# Tuning a nanobody against a bacterial glutaredoxin family protein

The target is a bacterial glutaredoxin family protein: MSTPQLQRHRVIVFTTPTCPWCTRAKSYLRQHRIAFREVDVSRDPTAARDLVRRTGQTGVPVVEIDGKPIVGFDRARVDRALGLTGTRR

The starting binder is a nanobody (VHH): EVQLLESGGGEVQPGGSLRLSCAASGFTFSNSIMSWYRQAPGKQREWVSTISITGKTDYAESVKGRFTISRDNAKNTLYLQMSSLRAEDTAVYYCARLLFFDAGSTRDDLVVWGQGTLVTVKP

This is the structural model for those sequences.
């Protein structure tokens, strides 16, 4: 018997402490059992500068999946990057 | 109205020191990540340093060990202490506020810039 194995992804969520959409993004990832690291950009000047340089903007959350940043909690893009499109039934 | 006003620029000999100040108004300074940028004639604006809301700092490699960013939240003021100045440090220096927002909100001017203060290091 062989069960399809979920692909493991390197997931980082860039947040600030007072960000409701950051909370929603993290809850969504937890609901789907996706491991992730959280980076609070308000406390990490290197991350803050790098995020602005890489994305051209200062919006959070940014959900980085396998090195590719998704600005905002764009559920459709997150689903595609994580291969979750078959689980939305 | 958000305003950033830089001061402290001027002419200095090589090896000299200057302290730049940035007076901030119209926002909660203590909750903002603040940065310094600079622009030399004919070049793109380049990042110099960033300070977090808790006072943690980072620097461009070209200025590490010579420049120190700091903030005084009681005075709503950002500082850049520049030492061991070189000709290549000649530039207009800009104070910048980096406001990280919930991406579900309006994406208005989220990097707010000051008018700049000129630093000239004589050859």

The site takes in the target's Cys19 to Cys22 segment, a loop and helix running from Val41 to Val52, the Thr58 to Val60 loop, and Val71 and Gly72. Residues are numbered sequentially along each chain, without an antibody numbering scheme. All structures and binding effects here are computed, and none has been measured in a laboratory. Each mutation is made on the best design so far and judged against it.

## CDR1 and the middle of CDR3

The first design carries Ile33Met in CDR1. The starting nanobody cannot be placed reliably on the target, so Ile33 has no contacts to describe. The result is a predicted loss. The methionine version has no dependable placement either, which leaves no structural explanation, and Ile33 stays.

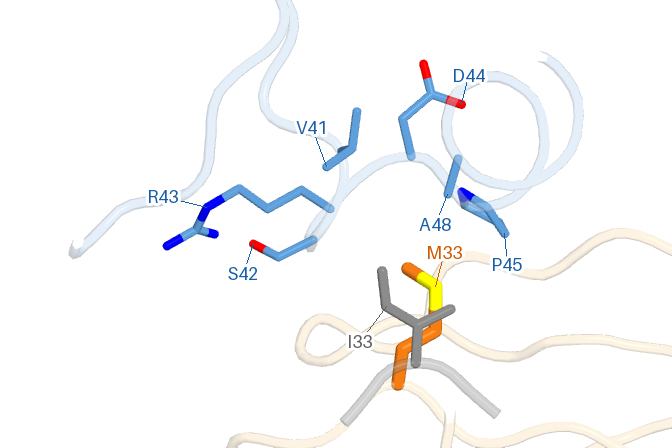
Ile33Met near target Val41 to Pro45 and Ala48, with the old side chain in gray, the new one in orange and target residues in blue. These views use one predicted model apiece and draw its polar contacts as dashes; the text follows the consensus of the predictions, so the two can differ.

Phe101Arg replaces an aromatic CDR3 residue, whose contacts are likewise unknown, with a long, positively charged one. This brings a predicted gain and becomes the best design so far. The nanobody now has a defined position, with the backbone of Arg101 hydrogen bonding to the backbones of target Thr58 and Val60. Those bonds do not involve the side chain, so they leave the preference for arginine unexplained.

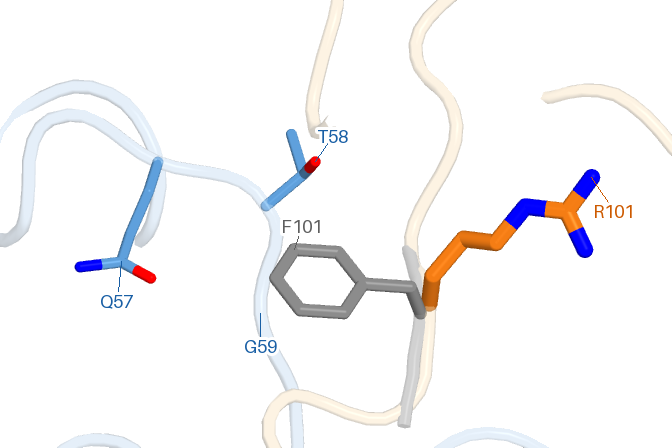
Phe101Arg beside target Gln57, Thr58 and Gly59.

Next door, Asp102Leu changes a residue that rests against target Trp21 and hydrogen bonds to its backbone. A predicted loss follows. Leucine still touches Trp21, but its side chain cannot make the hydrogen bond. Binder Ala103 picks up target Val71, while binder Phe100 loses target Leu51. The aspartate probably helps hold the loop in position, and it is retained.

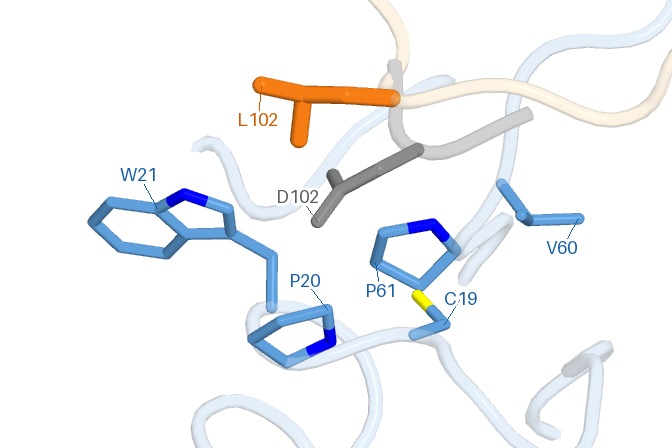
Asp102Leu with target Cys19, Pro20, Trp21, Val60 and Pro61.

## CDR2 and CDR3 around target Arg43 and Val60

Binder Ser52, in CDR2, lies against target Arg43 and Pro45, and Ser52Asp puts a negative charge there. The predicted loss is large, and the nanobody no longer has a reliable placement. An acid beside an arginine can look attractive, but target Asp44 is also close. There may be too little room for a carboxylate, or too high a cost in stripping away its water near another acid.

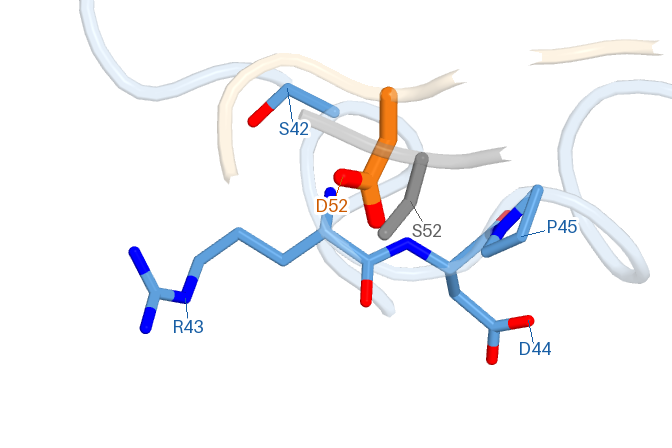
Ser52Asp next to target Ser42, Arg43, Asp44 and Pro45.

Thr54Trp greatly enlarges another CDR2 residue that leans on target Arg43. It comes out as a predicted loss. Tryptophan touches the same arginine and finds no additional partner, so the ring may be awkward to accommodate while offering little in return.

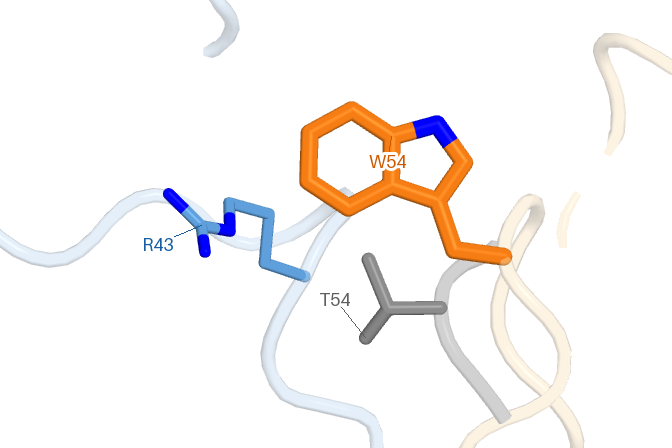
Thr54Trp alongside target Arg43.

In CDR3, Phe100 nestles among target Val41, Ala48, Leu51 and Thr58, a mostly hydrophobic patch. Phe100Trp gives a predicted loss. The larger ring keeps those partners and also reaches target Thr16, Val52, Gly59 and Val60. Touching more residues need not mean fitting better: the indole may crowd a space that suits phenylalanine, or bury its polar NH without a partner.

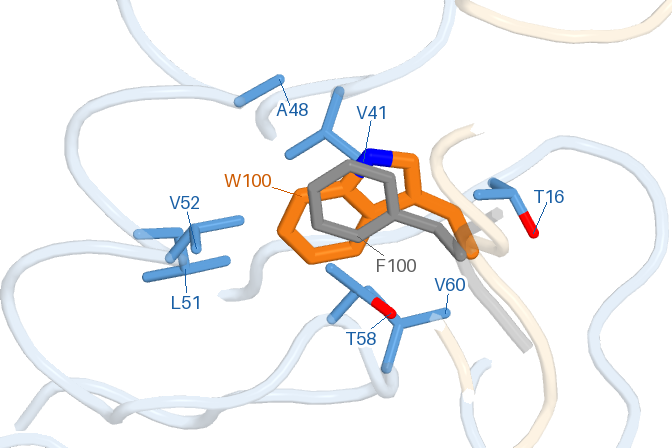
Phe100Trp among target Thr16, Val41, Ala48, Leu51, Val52, Thr58 and Val60.

Thr57Lys alters a CDR2 residue that only grazes target Pro45. Predicted binding is about the same. Lysine makes equally marginal contact, which suggests that this side chain lies mostly outside the interface. The mutation is not carried forward.

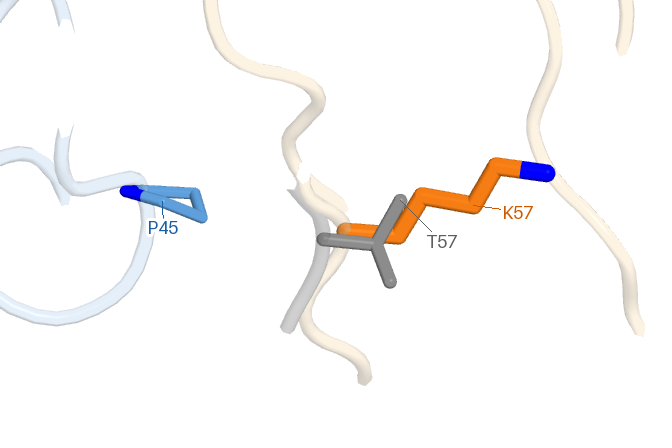
Thr57Lys near target Pro45.

Ala103Ser adds a hydroxyl in CDR3, where alanine sits against target Gly59 and shares a backbone hydrogen bond with target Val60. There is no clear predicted change. Serine keeps both interactions and adds a side-chain hydrogen bond to the Val60 backbone. That bond may only repay the ones the hydroxyl gives up with water, and alanine stays.

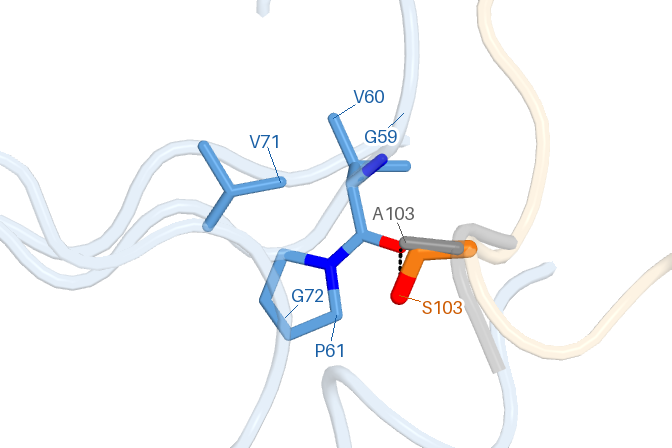
Ala103Ser with target Gly59, Val60, Pro61, Val71 and Gly72.

Back in CDR2, Thr54Glu places an acid where threonine touches target Arg43. The prediction is essentially unchanged. Glutamate keeps the contact and forms a salt bridge with the arginine, but is not adopted. Salt bridges near solvent often yield little, since water screens the charges and flexible side chains must be held still, and that may apply here.

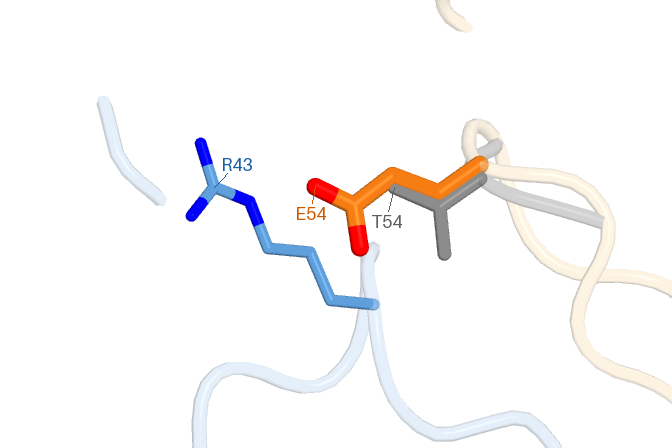
Thr54Glu beside target Arg43.

Ser52Ala removes the hydroxyl from the serine lying against target Arg43 and Pro45. Predicted binding holds level, and serine remains. Alanine preserves both contacts, so the hydroxyl appears dispensable. Read alongside the aspartate result, this suggests that position 52 mainly needs to be small and uncharged.

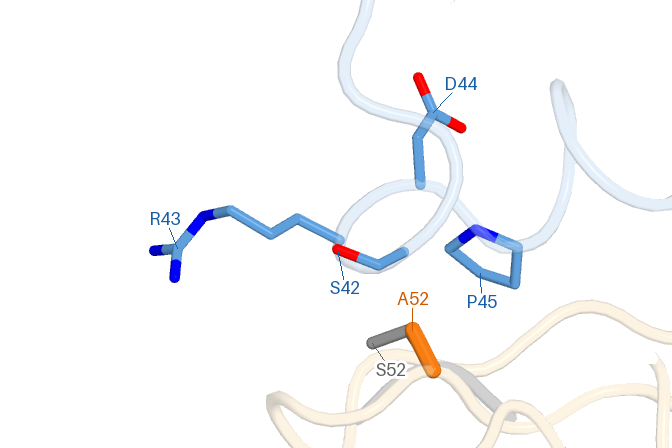
Ser52Ala facing target Ser42 through Pro45.

Thr54Val swaps the threonine on target Arg43 for a nonpolar residue of nearly the same shape. Neither a gain nor a loss is predicted, and valine makes the same contact. Position 54 seems fairly indifferent to polarity, accepting threonine, glutamate and valine, though not the bulk of tryptophan. The best design so far still carries only Phe101Arg.

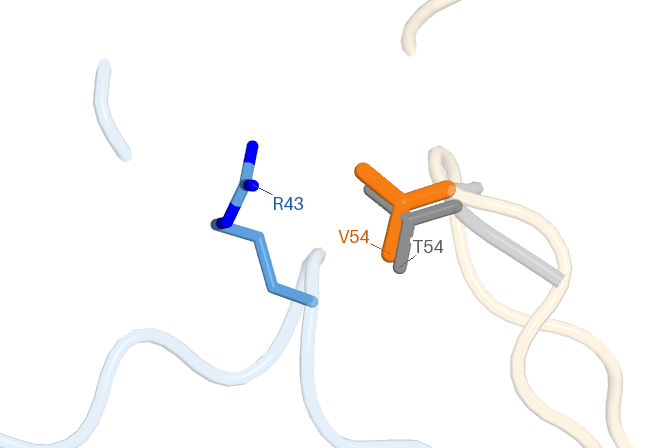
Thr54Val next to target Arg43.

## The loops facing target Thr58 and Ser42

Val111Ile adds one carbon to a CDR3 residue that has no consistent contact with the target. The outcome is a predicted gain. Isoleucine reaches target Thr58, so the extra length probably closes a small gap while preserving valine's branched, hydrophobic character. The best design so far is now Phe101Arg/Val111Ile.

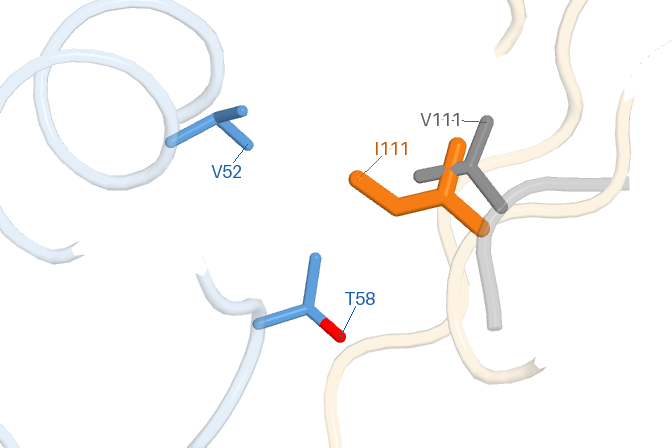
Val111Ile with target Val52 and Thr58.

Arg101Tyr changes the residue whose backbone pairs with target Thr58 and Val60. It produces a large predicted loss. Tyrosine keeps those bonds, hydrogen bonds to target Gln57 and lies against Thr58 and Gly59, while in CDR2 binder Ile53 loses contact with target Arg43. The local contacts do not account for the loss, although the change in CDR2 could reflect a shift in how the nanobody sits.

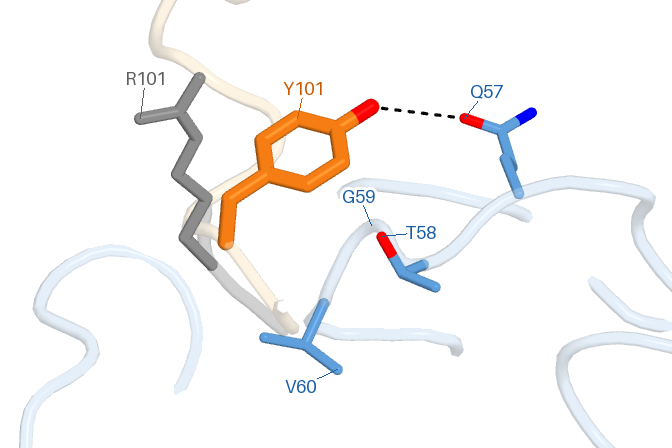
Arg101Tyr along target Gln57, Thr58, Gly59 and Val60.

Ile33Val shortens the CDR1 residue, which in the best design so far touches target Ser42 and Ala48. This is a predicted gain. Valine keeps only Ser42. Meanwhile binder Leu110 comes to rest on target Thr58, and binder Arg101 gives up its backbone bond to that threonine. A smaller residue may let the loops settle more comfortably, which would also fit the earlier loss with the longer methionine. The best design so far becomes Ile33Val/Phe101Arg/Val111Ile.

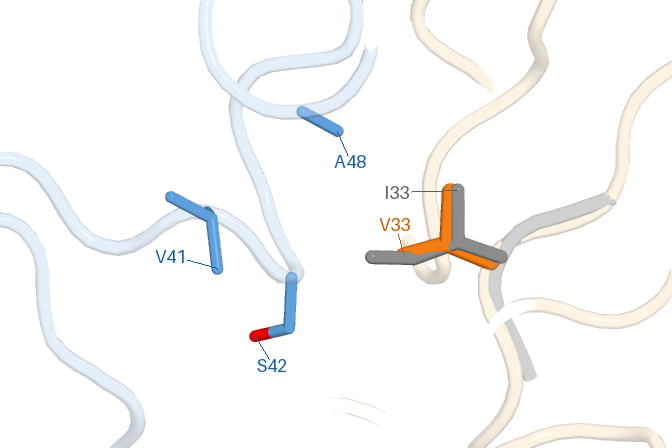
Ile33Val near target Val41, Ser42 and Ala48.

Leu110Ile moves the branch point of the CDR3 side chain that now rests on target Thr58. A loss is predicted. Isoleucine hardly reaches the threonine, although binder Asp109 gains contact with target Gln57 and Thr58. Branching next to the backbone may alter the local shape of the loop unfavorably, and leucine is kept.

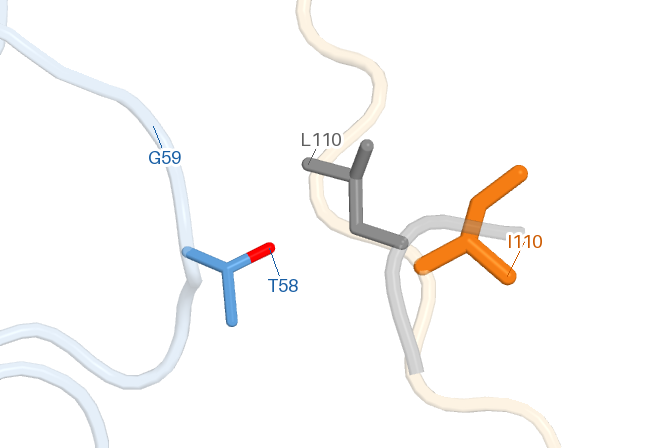
Leu110Ile beside target Thr58 and Gly59.

Arg101Phe restores the starting residue at a position whose backbone now bonds to target Val60 alone. The design suffers a large predicted loss. Phenylalanine makes the same backbone bond, so the contacts again offer no explanation. Both aromatic residues fare much worse than arginine, perhaps because its charge or flexibility helps CDR3 take up a suitable shape.

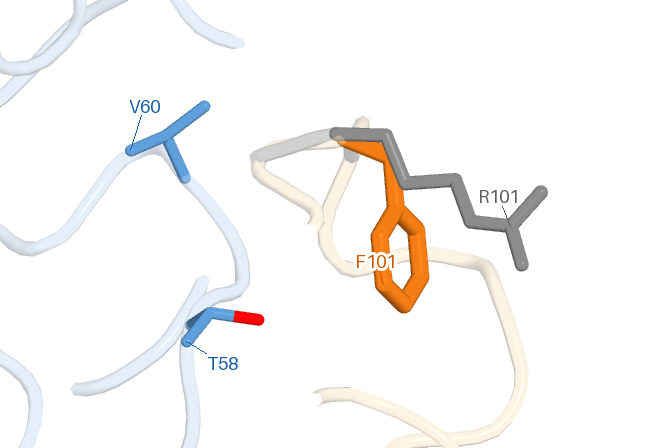
Arg101Phe with target Thr58 and Val60.

Ile111Gln puts a polar amide in place of the isoleucine touching target Thr58. The result is a predicted loss. Glutamine makes no lasting contact with the target, just as valine made none. This supports the idea that position 111 benefits from a nonpolar side chain long enough to reach Thr58, and isoleucine stays.

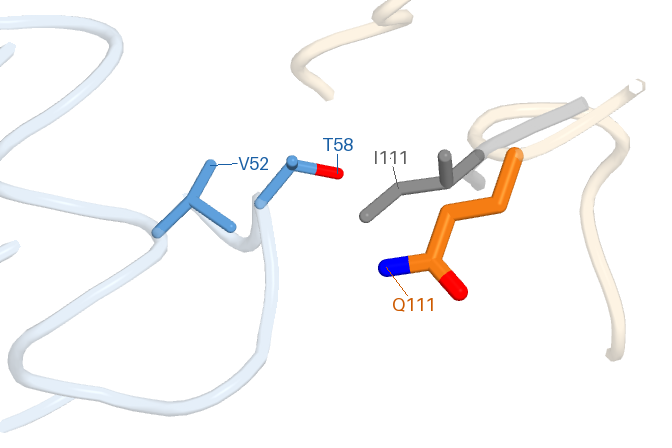
Ile111Gln near target Val52 and Thr58.

Leu110Tyr introduces an aromatic ring where leucine meets target Thr58. Predicted binding stays about level, and the mutation is not taken up. Tyrosine only brushes target Gln57 and Thr58. Since it loosens the Thr58 contact without an evident penalty, weaker contact alone is unlikely to explain the isoleucine result, and branching near the backbone remains a plausible cause.

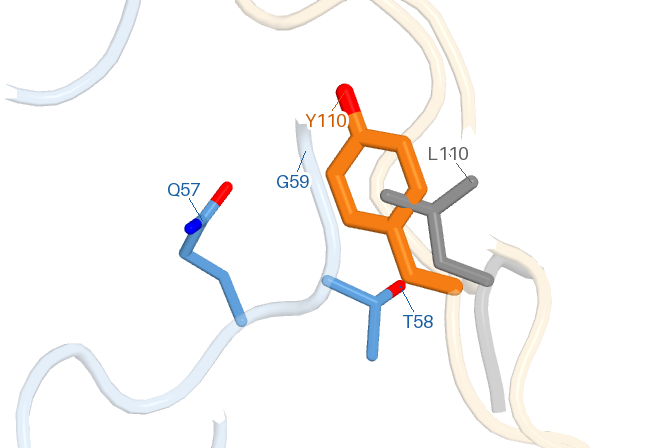
Leu110Tyr alongside target Gln57, Thr58 and Gly59.

## The CDR2 edge at target Pro45

Lys56Arg exchanges one positive side chain for another at a CDR2 position lying against target Pro45. It makes no appreciable predicted difference. Arginine keeps that contact and adds a hydrogen bond to the backbone of target Arg43. As at position 103, the new bond probably competes with water, and lysine is retained.

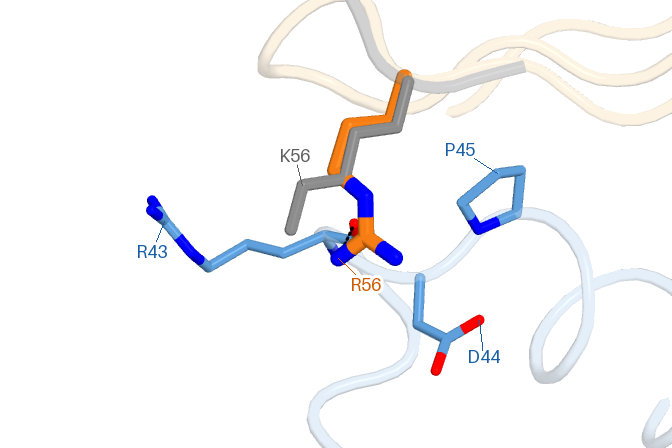
Lys56Arg with target Arg43, Asp44 and Pro45.

## The whole interface

The best design overall is Ile33Val/Phe101Arg/Val111Ile: EVQLLESGGGEVQPGGSLRLSCAASGFTFSNSVMSWYRQAPGKQREWVSTISITGKTDYAESVKGRFTISRDNAKNTLYLQMSSLRAEDTAVYYCARLLFRDAGSTRDDLIVWGQGTLVTVKP

It shows a large predicted gain over the starting nanobody, though confidence in its modelled interface is only moderate. CDR1 and CDR2 cover the target from Ser42 to Thr46, while CDR3 spans Trp21, the patch at Val41 and Ala48, and the Thr58 to Val60 loop.

Several binder positions that were never mutated also take part. Framework Trp47 lies against target Arg49, and Thr50 against target Pro45. Binder Ile53 pairs its backbone with that of target Ser42, binder Asp58 hydrogen bonds to target Thr46, and the backbone of binder Leu99 bonds to target Thr58.

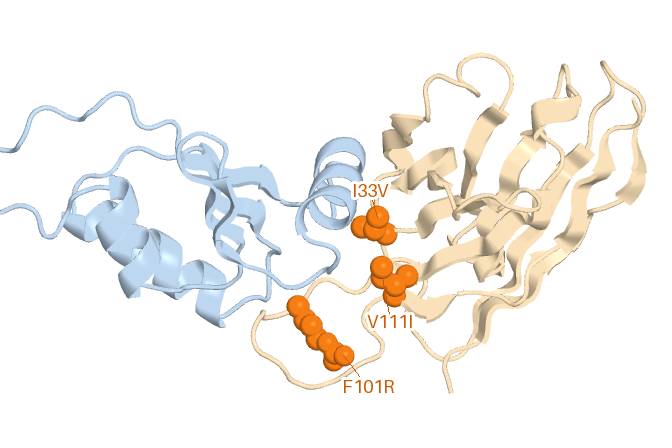
The whole complex, with the target in pale blue, the binder in pale orange and the side chains from Ile33Val/Phe101Arg/Val111Ile as orange spheres.

The predictions favor a CDR3 that pairs its backbone with target Val60 through positions 101 and 103. Within that loop they prefer phenylalanine at 100 for the hydrophobic patch, aspartate at 102 for the backbone of target Trp21, and isoleucine at 111 to reach target Thr58. Arginine at 101 is strongly preferred to phenylalanine or tyrosine, for reasons the contacts do not reveal. Facing target Ser42 to Pro45, compact side chains do best: valine at binder position 33, and serine or alanine at 52. There is some latitude at 54, 56, 57 and 103, and 110 accepts leucine or tyrosine.

The predictions argue against aspartate at 52, aromatic rings at 101 and tryptophan at 54 or 100. They also disfavor methionine at 33, leucine at 102, isoleucine at 110 and glutamine at 111. Added side-chain hydrogen bonds and a salt bridge bring no predicted gain in these designs. With Arg101 in place, what this target appears to reward is close adjustment of nonpolar size, with one carbon more at 111 and one fewer at 33.